The binder covers a patch where helices lie beside strands on a Streptomyces lasso peptide biosynthesis chaperone of the PqqD family. This surface offers backbone groups for hydrogen bonding, nonpolar side chains for packing, and several charges, mostly acidic.

Target sequence: MSLRMRGDVALCETEDALVLLDERTGRYFQVNRTGALILKELMAGSSVERVAANLARTYPVTLEEASHDVKRLLDQLTEEALVVS

The starting binder is an antibody Fv: VH: EVQLLESGGGLVQPGGSLRLSCAASGFVIDDSGMSWVRQAPGKGLEWVSSIGEWLSIPYYADSVKGRFTISRDNSKNTLYLQMNSLRAEDTAVYYCARKREPIPPSPSETWVWGQGTTVTVSS VL: QAVLTQPASLSASPGASASLTCTLRSGISVGSKYFYWYQQKPGSPPQYLLRYRSDSDKQQGSGVPSRFSGSKDASANAGILLISGLQSEDEADYYCMIERNKEQVFGGGTKLTVL

Here is the predicted structure of the unmutated complex.
């Protein structure tokens, strides 16, 4: 199941940042480099497990640590109502 | 070597304002969660504010909401705490802290503290 | 009731072990939480010791001796900092911390005395 943003959440990539704009509420979120990486991979259809495995190959972290963090980012997106389930 | 250096503390009257700075070196400040934690004289540690590493969402303790603003300037690699409407109970040593989540990992410590800067709010 | 409760003081002899508890309020489970531990000596900022979520997800702070370790006691609903082989320089204040509801929550601290 690929991650899907709500249709009224705009992604704006500038030279220095990725910004999520919730057009419904007017709130916006500046996404740091790592959050943008994880978000883009999930939106491209990668599973939590695959994203975590890629992170564990790229960084000196365990698979369990990577999985926990990917899930935490998903939880943040869900709590801010930026994604559809 | 990861280091955090706070500045901007001082003596201020109730109702006044101060801006604390925390200069970071050895890492990119935008890659980490950052916090302000304070310690009143003879008391324990009290969380004040954090800014998250992924979505840069600021969070505040109830005691400071609406009066304090956390921010960072990536071009100066510096974290700020703007403190307005200061009260005597805001008197404390203010520590800047970096909390690294496992992702992205840094080769440095999971948690780094600065040396602190003292804020005294007194008539 | 405080979210985290630490005993105010604890004493132990050199060479012995000290078990410092960090107990969650009833209704909040230790579950998958990270417990962060810090040491603070008088006049100094806190220093990070370690974090513990599980045996496969823990991290020792740089330069922190292996005689410091973290664990959980599910029956007591608590995080545990174990210090074995106590030395006089271990005399300090010890704080635990968890993240909850987007906030960082510190325990009240334990003053460890090595007699």
């Amino acid at each position: 199941m690929s991650l899907r943003m709500r249709g009224d959440v705009a992604l704006c990539e500038t030279e220095d940042a990725l910004v999520l704009l919730d057009e419904r509420t007017g709130r916006y979120f500046q996404v740091n480099r790592t959050g943008a990486l994880i978000l883009k991979e999930l939106m491209a259809g990668s599973s939590v497990e695959r994203v975590a495995a890629n992170l564990a190959r790229t960084y000196p972290v365990t698979l369990e640590e990577a999985s926990h963090d990917v899930k935490r980012l998903l939880d943040q997106l869900t709590e801010e109502a930026l994604v559809v389930s | 070597e990861v280091q955090l250096l706070e500045s901007g503390g001082g003596l201020v009257q109730p109702g006044g304002s101060l801006r604390l700075s925390c200069a970071a070196s050895g890492f990119v400040i935008d890659d980490s969660g950052m916090s302000w934690v304070r310690q009143a004289p003879g008391k324990g540690l009290e969380w004040v504010s954090s800014i998250g590493e992924w979505l840069s969402i600021p969070y505040y303790a109830d005691s400071v909401k609406g009066r304090f603003t956390i921010s960072r300037d990536n071009s100066k690699n510096t974290l700020y705490l703007q403190m307005n409407s200061l009260r005597a109970e805001d008197t404390a040593v203010y520590y800047c802290a970096r909390k690294r989540e496992p992702i992205p990992p840094s080769p440095s410590e999971t948690w780094v503290w600065g040396q602190g800067t003292t804020v005294t709010v007194s008539s | 009731q405080a979210v985290l409760t630490q005993p105010a003081s604890l004493s132990a002899s050199p060479g012995a072990s000290a078990s410092l508890t960090c107990t969650l309020r009833s209704g909040i489970s230790v579950g998958s939480k990270y417990f962060y531990w810090y040491q603070q000596k008088p006049g100094s900022p806190p220093q990070y010791l370690l974090r513990y979520r599980s045996d496969s997800d823990k991290q020792q702070g740089s330069g922190v001796p292996s005689r410091f370790s973290g664990s959980k006691d599910a029956s007591a609903n608590a995080g545990i900092l174990l210090i074995s082989g106590l030395q006089s320089e271990d005399e300090a204040d010890y704080y635990c911390m968890i993240e909850r509801n987007k906030e960082q929550v510190f325990g009240g601290g334990t003053k460890l005395t090595v007699l």

Numbering runs sequentially along each chain. Binder residues are marked heavy or light, and residues with no chain label belong to the target. All structures and outcomes here are computed predictions, not laboratory measurements. Each round makes one or more swaps in the template, the best design so far.

## Round 1

Problem: What follows from changing heavy leucine 55 to valine and heavy isoleucine 57 to leucine?

Solution: The variant ranks worse than the start. In the template's CDR-H2, heavy Leu55 rests against Val31, Leu73, Gln76 and Leu77, and heavy Ile57 against Phe29 and Glu80. Both swaps stay nonpolar, so shape may matter, but the variant has no reliable pose to inspect.

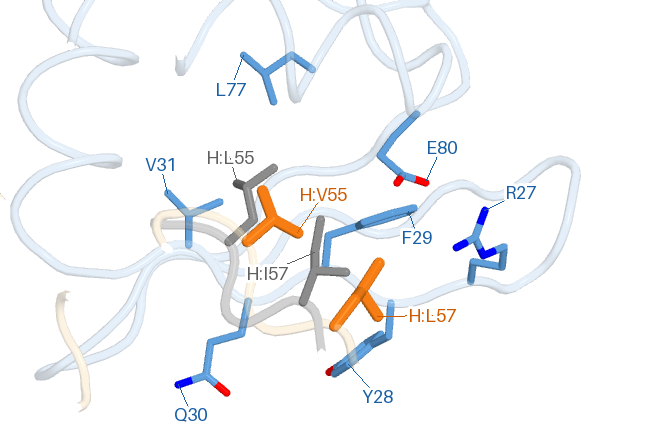
Heavy leucine 55 to valine and heavy isoleucine 57 to leucine, old side chains gray and new orange, with target residues including Phe29 and Leu77 in blue. Only one of the repeated predictions is pictured each time, with dashes for its possible hydrogen bonds; the text goes by what most predictions agree on, which may be fewer bonds.

## Round 2

Problem: How does light glutamate 99 to leucine, in CDR-L3, fare?

Solution: It is predicted to diminish binding. Light Glu99 forms a salt bridge with Arg72 that leucine cannot make, a likely cause, although the new pose is uncertain.

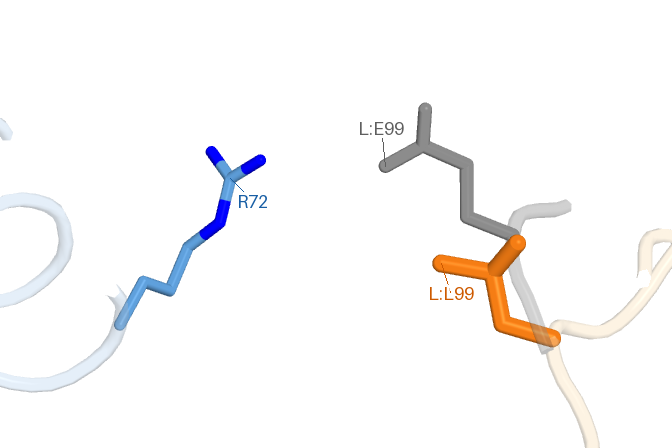
Light glutamate 99 to leucine, beside Arg72.

## Round 3

Problem: What about heavy proline 102 to methionine with light aspartate 57 to lysine?

Solution: The predicted effect is negative. Heavy Pro102 in CDR-H3 touches Asp69, while light Asp57 in CDR-L2 sits near the acidic Glu64 and Glu65. Lysine should ease that repulsion, but without a dependable pose the result goes unexplained.

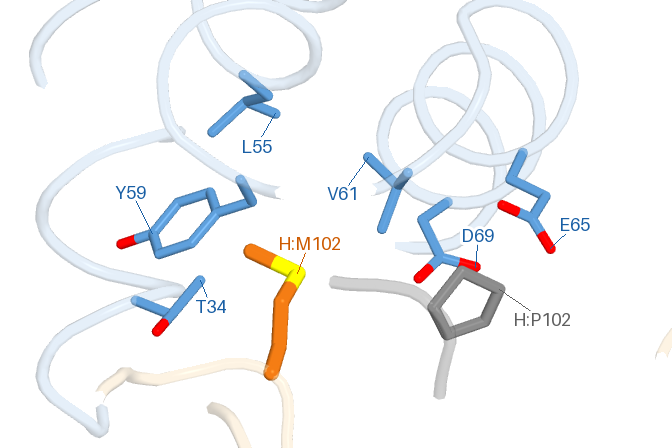
Heavy proline 102 to methionine, laid onto the template's pose near Glu65 and Asp69.

## Round 4

Problem: What comes of heavy glutamate 53 to tyrosine plus heavy lysine 99 to leucine?

Solution: Predicted affinity is lower. Heavy Glu53 in CDR-H2 makes a backbone hydrogen bond to Asn32, and heavy Lys99 in CDR-H3 lies near the similarly charged Arg72. Losing an acid near that arginine might outweigh removing the lysine, though the variant cannot be placed reliably.

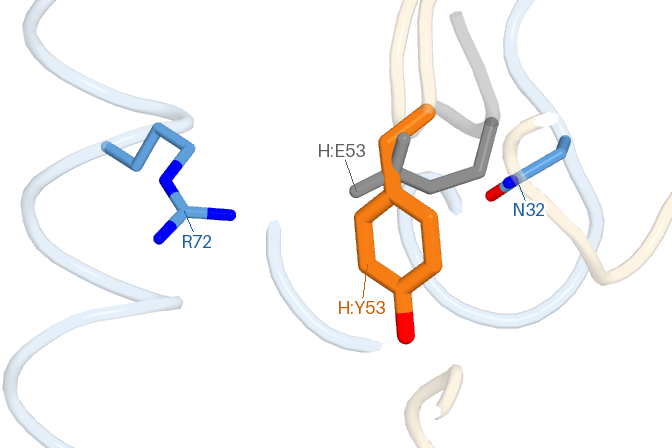
Heavy glutamate 53 to tyrosine, with Asn32 and Arg72.

## Round 5

Problem: Where does light glutamate 99 to tryptophan rank?

Solution: It ranks worse, and the start remains the template. No clear pose emerges, but tryptophan, like leucine, lacks the charge to pair with Arg72, suggesting that the acid matters.

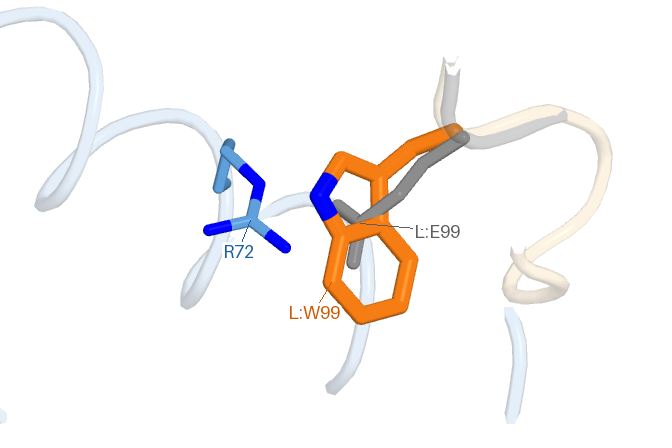
Light glutamate 99 to tryptophan, overlaid on the template's pose by Arg72.

## Round 6

Problem: What do heavy valine 28 to leucine and heavy tryptophan 54 to leucine do together?

Solution: They bring a large predicted gain, and both enter the template. Heavy position 28, in CDR-H1, has no lasting target contact before or after. Heavy Leu54 in CDR-H2 keeps tryptophan's backbone bond with Asn32 and its packing against Thr34, Asp69, Arg72 and Leu73, but gives up Gly35 and Gln76.

Nearby, heavy Glu53 gains a salt bridge with Arg72, heavy Ile57 reaches Gln76, and heavy Leu55 trades Val31 and Leu73 for Phe29. The smaller side chain may let the loop settle better, although neither swap is tested alone.

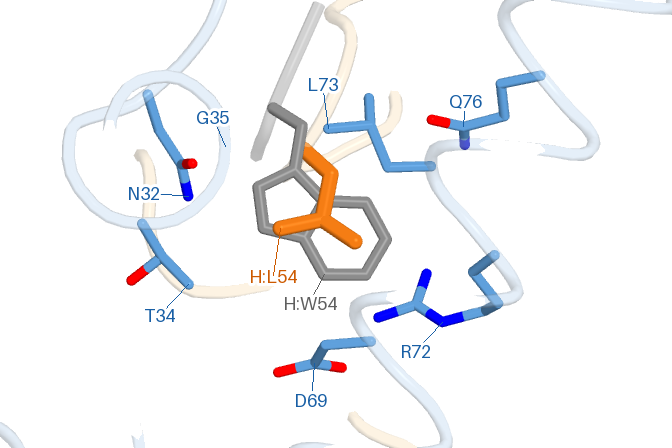
Heavy tryptophan 54 to leucine, among Asn32, Thr34, Arg72 and Leu73.

## Round 7

Problem: How do heavy aspartate 30 to serine and heavy isoleucine 57 to arginine compare with the template?

Solution: The pair ranks far worse. Heavy Asp30 in CDR-H1 touches Asn32 and makes a backbone hydrogen bond to it, while heavy Ile57 meets Phe29, Gln76 and Glu80. Arginine may replace that compact packing poorly, but no trustworthy pose confirms this.

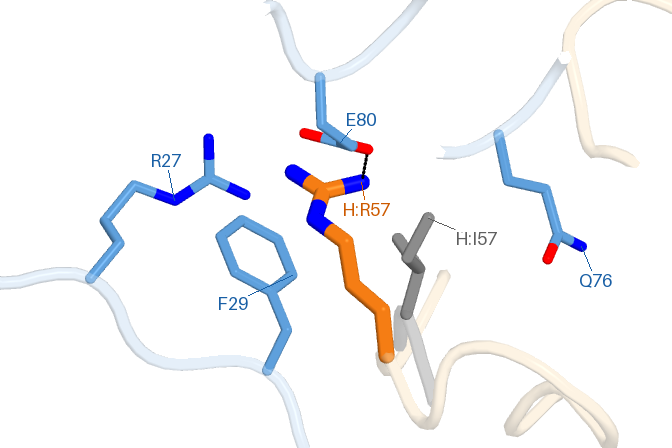
Heavy isoleucine 57 to arginine, near Arg27, Phe29 and Glu80.

## Round 8

Problem: What is the effect of heavy aspartate 31 to tyrosine with heavy serine 106 to tyrosine?

Solution: It is a large predicted loss. Heavy Asp31 in CDR-H1 only grazes Asn32 and Thr34, and heavy Ser106 in CDR-H3 has no consistent partner. With the new pose unresolved, these contacts offer no explanation.

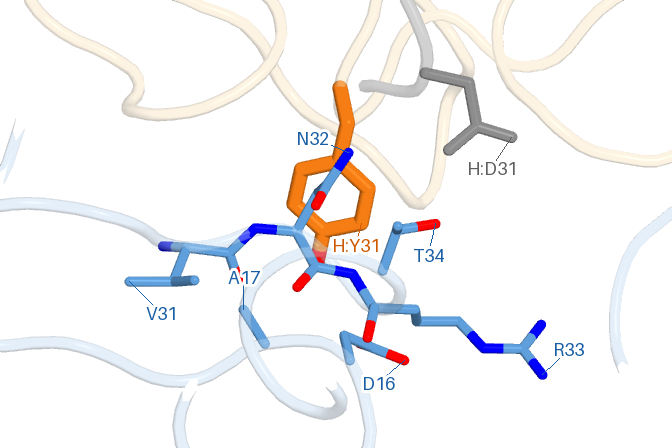
Heavy aspartate 31 to tyrosine, laid onto the template's pose near Asn32 and Thr34.

## Round 9

Problem: What happens with heavy serine 56 to threonine and heavy isoleucine 103 to leucine?

Solution: Predicted affinity is much lower. Heavy Thr56 in CDR-H2 retains serine's hydrogen bonds to Gln30 but not its packing there. In CDR-H3, heavy Ile103 merely brushes Glu65, whereas leucine lies against Thr34, Tyr59 and Val61.

The binder shifts. Salt bridges form to Asp69 and Glu65, but heavy Asp30 leaves Asn32, heavy Ile57 leaves Phe29, and heavy Lys99 approaches Arg72. The new contacts apparently cannot repay those lost on the strands.

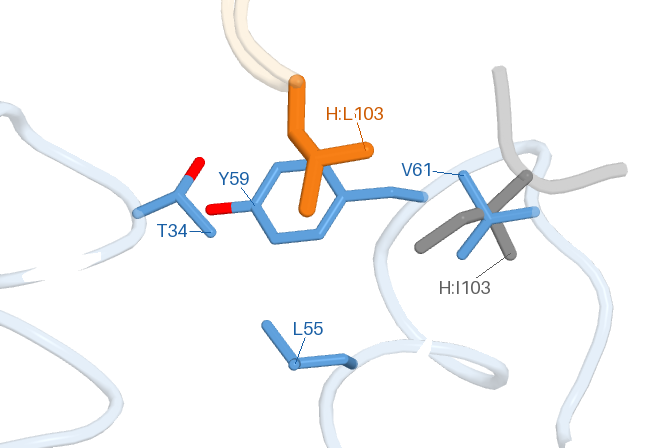
Heavy isoleucine 103 to leucine near Thr34, Tyr59 and Val61, with the template laid onto the new pose.

## Round 10

Problem: How does heavy isoleucine 57 to lysine fare alongside heavy isoleucine 103 to phenylalanine?

Solution: The predicted effect is strongly negative. The swaps put charge where heavy Ile57 meets Phe29 and bulk where heavy Ile103 skims Glu65. The result echoes round 7, but the pose is uncertain and either swap could be responsible.

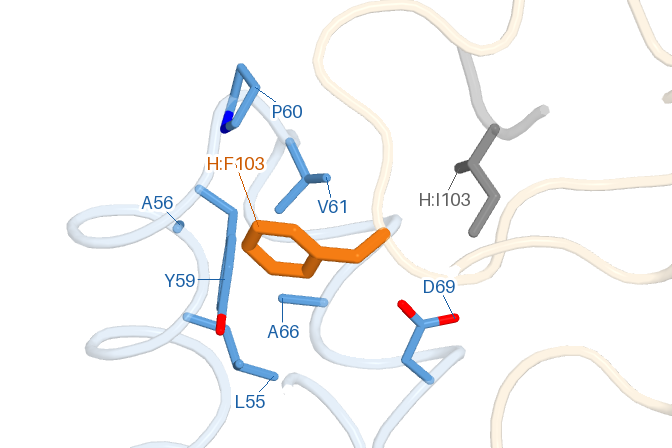
Heavy isoleucine 103 to phenylalanine, overlaid on the template's pose near Tyr59 and Val61.

## Round 11

Problem: What does heavy proline 102 to aspartate do?

Solution: It is predicted to boost binding and is carried forward. Proline hardly reaches Glu65, and aspartate has no steady partner. Elsewhere, heavy Leu55 regains Val31 and Leu73, and heavy Leu54 exchanges Asp69 for Gln76. Backbone bonds from heavy Glu53 to Asn32 and heavy Ser56 to Gln30 lapse.

The benefit seems indirect. Removing proline's rigidity may not be the whole story, since methionine here ranks worse in round 3, albeit with another swap and an earlier template.

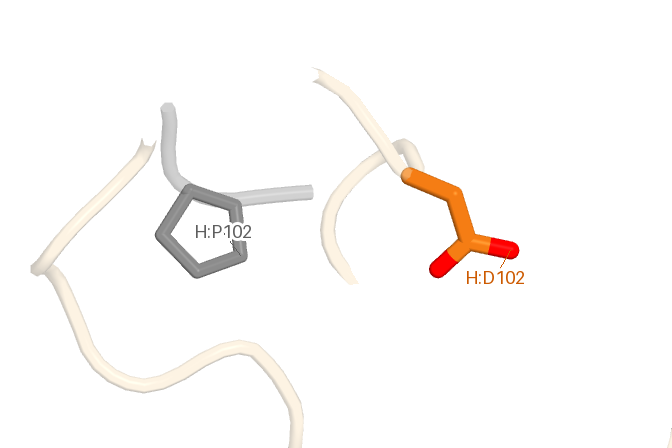
Heavy proline 102 to aspartate, with the earlier template laid onto the new pose and no target residue close enough to draw.

## Round 12

Problem: What results from heavy leucine 54 to phenylalanine plus heavy isoleucine 57 to alanine?

Solution: This variant ranks far worse. An aromatic ring returns where heavy Leu54 fits against Thr34, Arg72, Leu73 and Gln76, while alanine removes most of the side chain facing Phe29. Either could disturb packing, and no reliable pose distinguishes them.

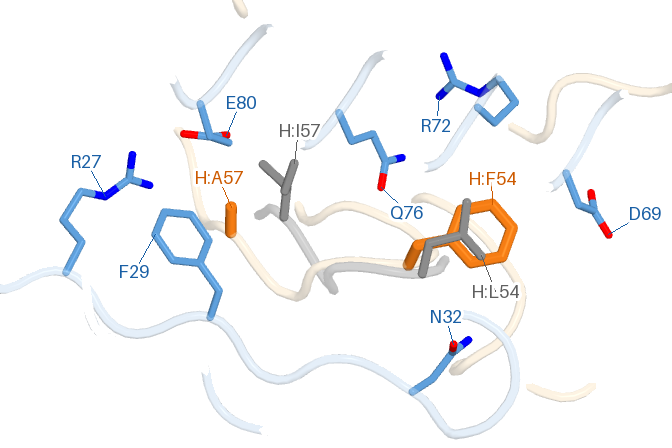
Heavy leucine 54 to phenylalanine and heavy isoleucine 57 to alanine, with Phe29, Asn32, Arg72 and Gln76.

## Round 13

Problem: Where does heavy glutamate 53 to aspartate with heavy isoleucine 103 to serine rank?

Solution: It ranks better and becomes the template. Heavy Asp53 keeps the Arg72 salt bridge and recovers the backbone bond to Asn32, so the shorter acid may serve both partners more easily. Heavy Ser103 touches His68, as isoleucine does in the outgoing template.

Heavy Asp102 adds a backbone bond to His68 and heavy Pro104 meets Glu64, while heavy Leu54 loses its packing and heavy Leu55 its backbone bond with Gln76. The credit cannot be divided between the swaps.

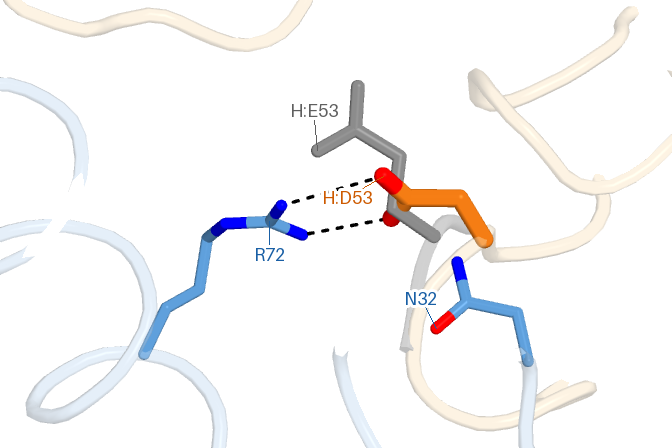
Heavy glutamate 53 to aspartate, with Asn32 and Arg72.

## Round 14

Problem: What about heavy aspartate 53 to glutamate with light tyrosine 34 to aspartate?

Solution: A large predicted loss follows. Heavy Glu53 still pairs with Arg72 but drops the Asn32 bond, and CDR-H3 rearranges against His68. This fits a preference for the shorter acid. Light position 34, in CDR-L1, makes no steady contact either way, yet could contribute indirectly.

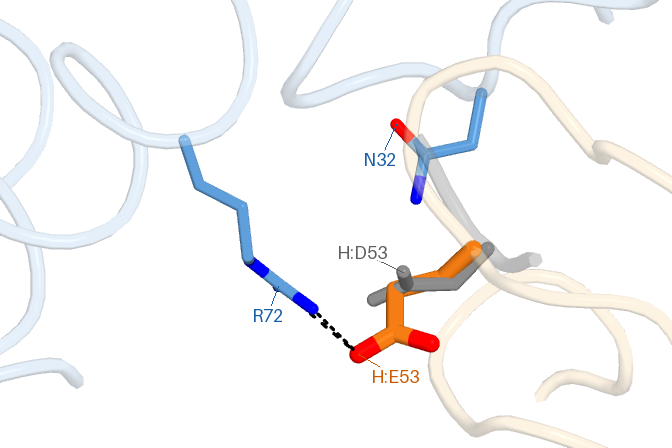
Heavy aspartate 53 to glutamate, beside Asn32 and Arg72.

## Round 15

Problem: What does heavy isoleucine 57 to alanine do alone?

Solution: It is predicted to diminish binding sharply. Alanine still touches Phe29 and Glu80 but misses Gln76, and heavy Leu55 loses Val31 and Leu73. New hydrogen bonds to Gln76 and Gln30 do not compensate. Isoleucine's bulk probably supports the neighbouring packing, and its removal could suffice to explain round 12.

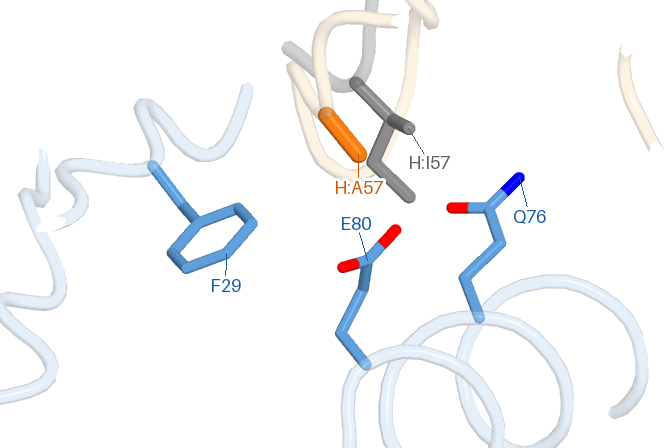
Heavy isoleucine 57 to alanine, against Phe29, Gln76 and Glu80.

## Round 16

Problem: How do heavy aspartate 30 to phenylalanine and heavy leucine 55 to isoleucine fare?

Solution: Predicted affinity is lower. Heavy Phe30 spreads over Ala17, Val31 and Asn32 but lacks the backbone bond to Asn32. Heavy Ile55 keeps Phe29, Leu73 and Leu77 while losing Val31 and Gln76. Like valine in round 1, it branches next to the backbone, which may fit less well.

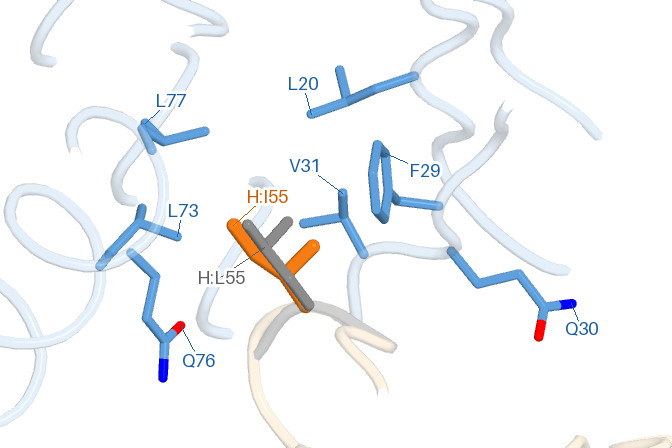
Heavy leucine 55 to isoleucine, among Phe29, Val31, Leu73 and Leu77.

## Round 17

Problem: What comes of heavy aspartate 30 to asparagine with heavy serine 56 to valine?

Solution: The design ranks far worse. Heavy Asn30 preserves the backbone bond to Asn32 but not the packing. Heavy Val56 touches Gln30 and pairs with it backbone to backbone, yet has no hydroxyl to replace serine's hydrogen bond. Either loss may matter.

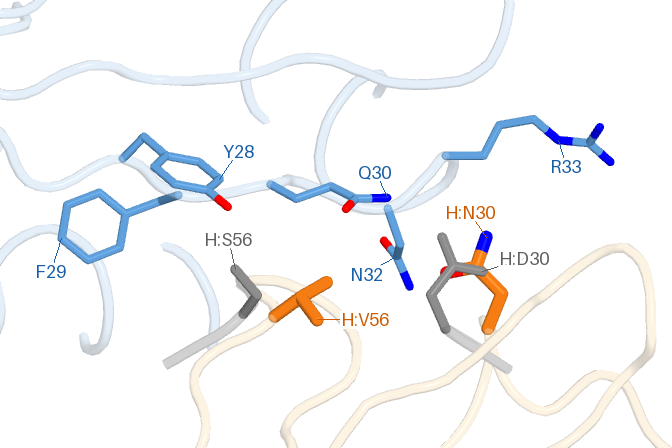
Heavy serine 56 to valine and heavy aspartate 30 to asparagine, along Phe29, Gln30 and Asn32.

## Round 18

Problem: What follows from heavy aspartate 53 to threonine and heavy leucine 55 to tyrosine?

Solution: The predicted effect is strongly negative, so the template stands. Threonine cannot form the Arg72 salt bridge, and tyrosine may crowd leucine's site by Val31 and Leu73. Both remain inferences without a dependable pose.

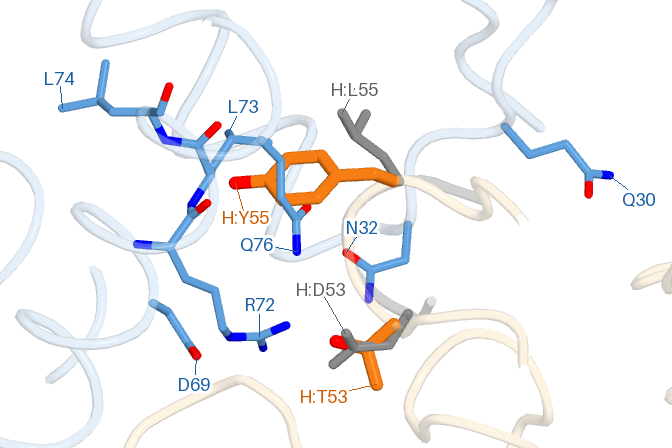
Heavy leucine 55 to tyrosine and heavy aspartate 53 to threonine, laid onto the template's pose near Asn32, Arg72 and Leu73.

## What the predictions favor

The best design comes from round 13 and ranks far better than the start: VH: EVQLLESGGGLVQPGGSLRLSCAASGFLIDDSGMSWVRQAPGKGLEWVSSIGDLLSIPYYADSVKGRFTISRDNSKNTLYLQMNSLRAEDTAVYYCARKREDSPPSPSETWVWGQGTTVTVSS VL: QAVLTQPASLSASPGASASLTCTLRSGISVGSKYFYWYQQKPGSPPQYLLRYRSDSDKQQGSGVPSRFSGSKDASANAGILLISGLQSEDEADYYCMIERNKEQVFGGGTKLTVL

It carries heavy Leu28, Asp53, Leu54, Asp102 and Ser103, and its interface is predicted with confidence.

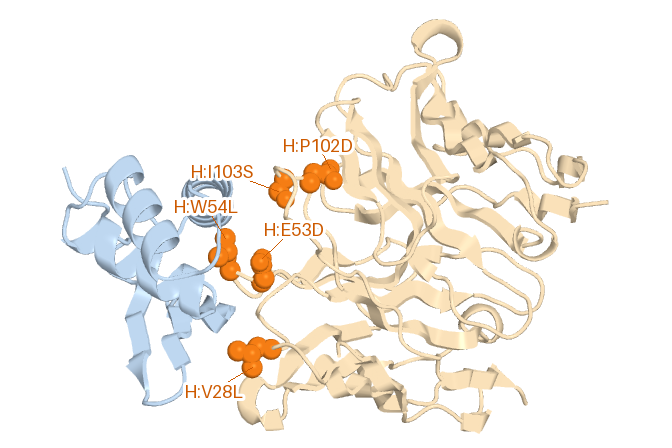
The whole final complex, target pale blue and binder pale orange, with side chains that differ from the start as orange spheres.

The predictions favor an interface built on CDR-H2. They prefer a short acid at heavy 53 for Arg72, leucine at heavy 54 beside Thr34 and Leu73, and leucine at heavy 55 against Phe29, Val31, Leu73 and Leu77. A small hydroxyl at heavy 56 suits the Gln30 backbone, and isoleucine at heavy 57 spans Phe29, Gln76 and Glu80. Around this core, heavy Asp30 holds Asn32, heavy Asp102 and Ser103 meet His68, and light Lys102 pairs with Glu79.

Single swaps argue against shrinking heavy 57 and, at least in the starting pose, against a nonpolar residue at light 99. Paired swaps add less certain warnings against aromatic bulk at heavy 53 to 55, branching next to the backbone at heavy 55 or 56, and positive charge at heavy 57.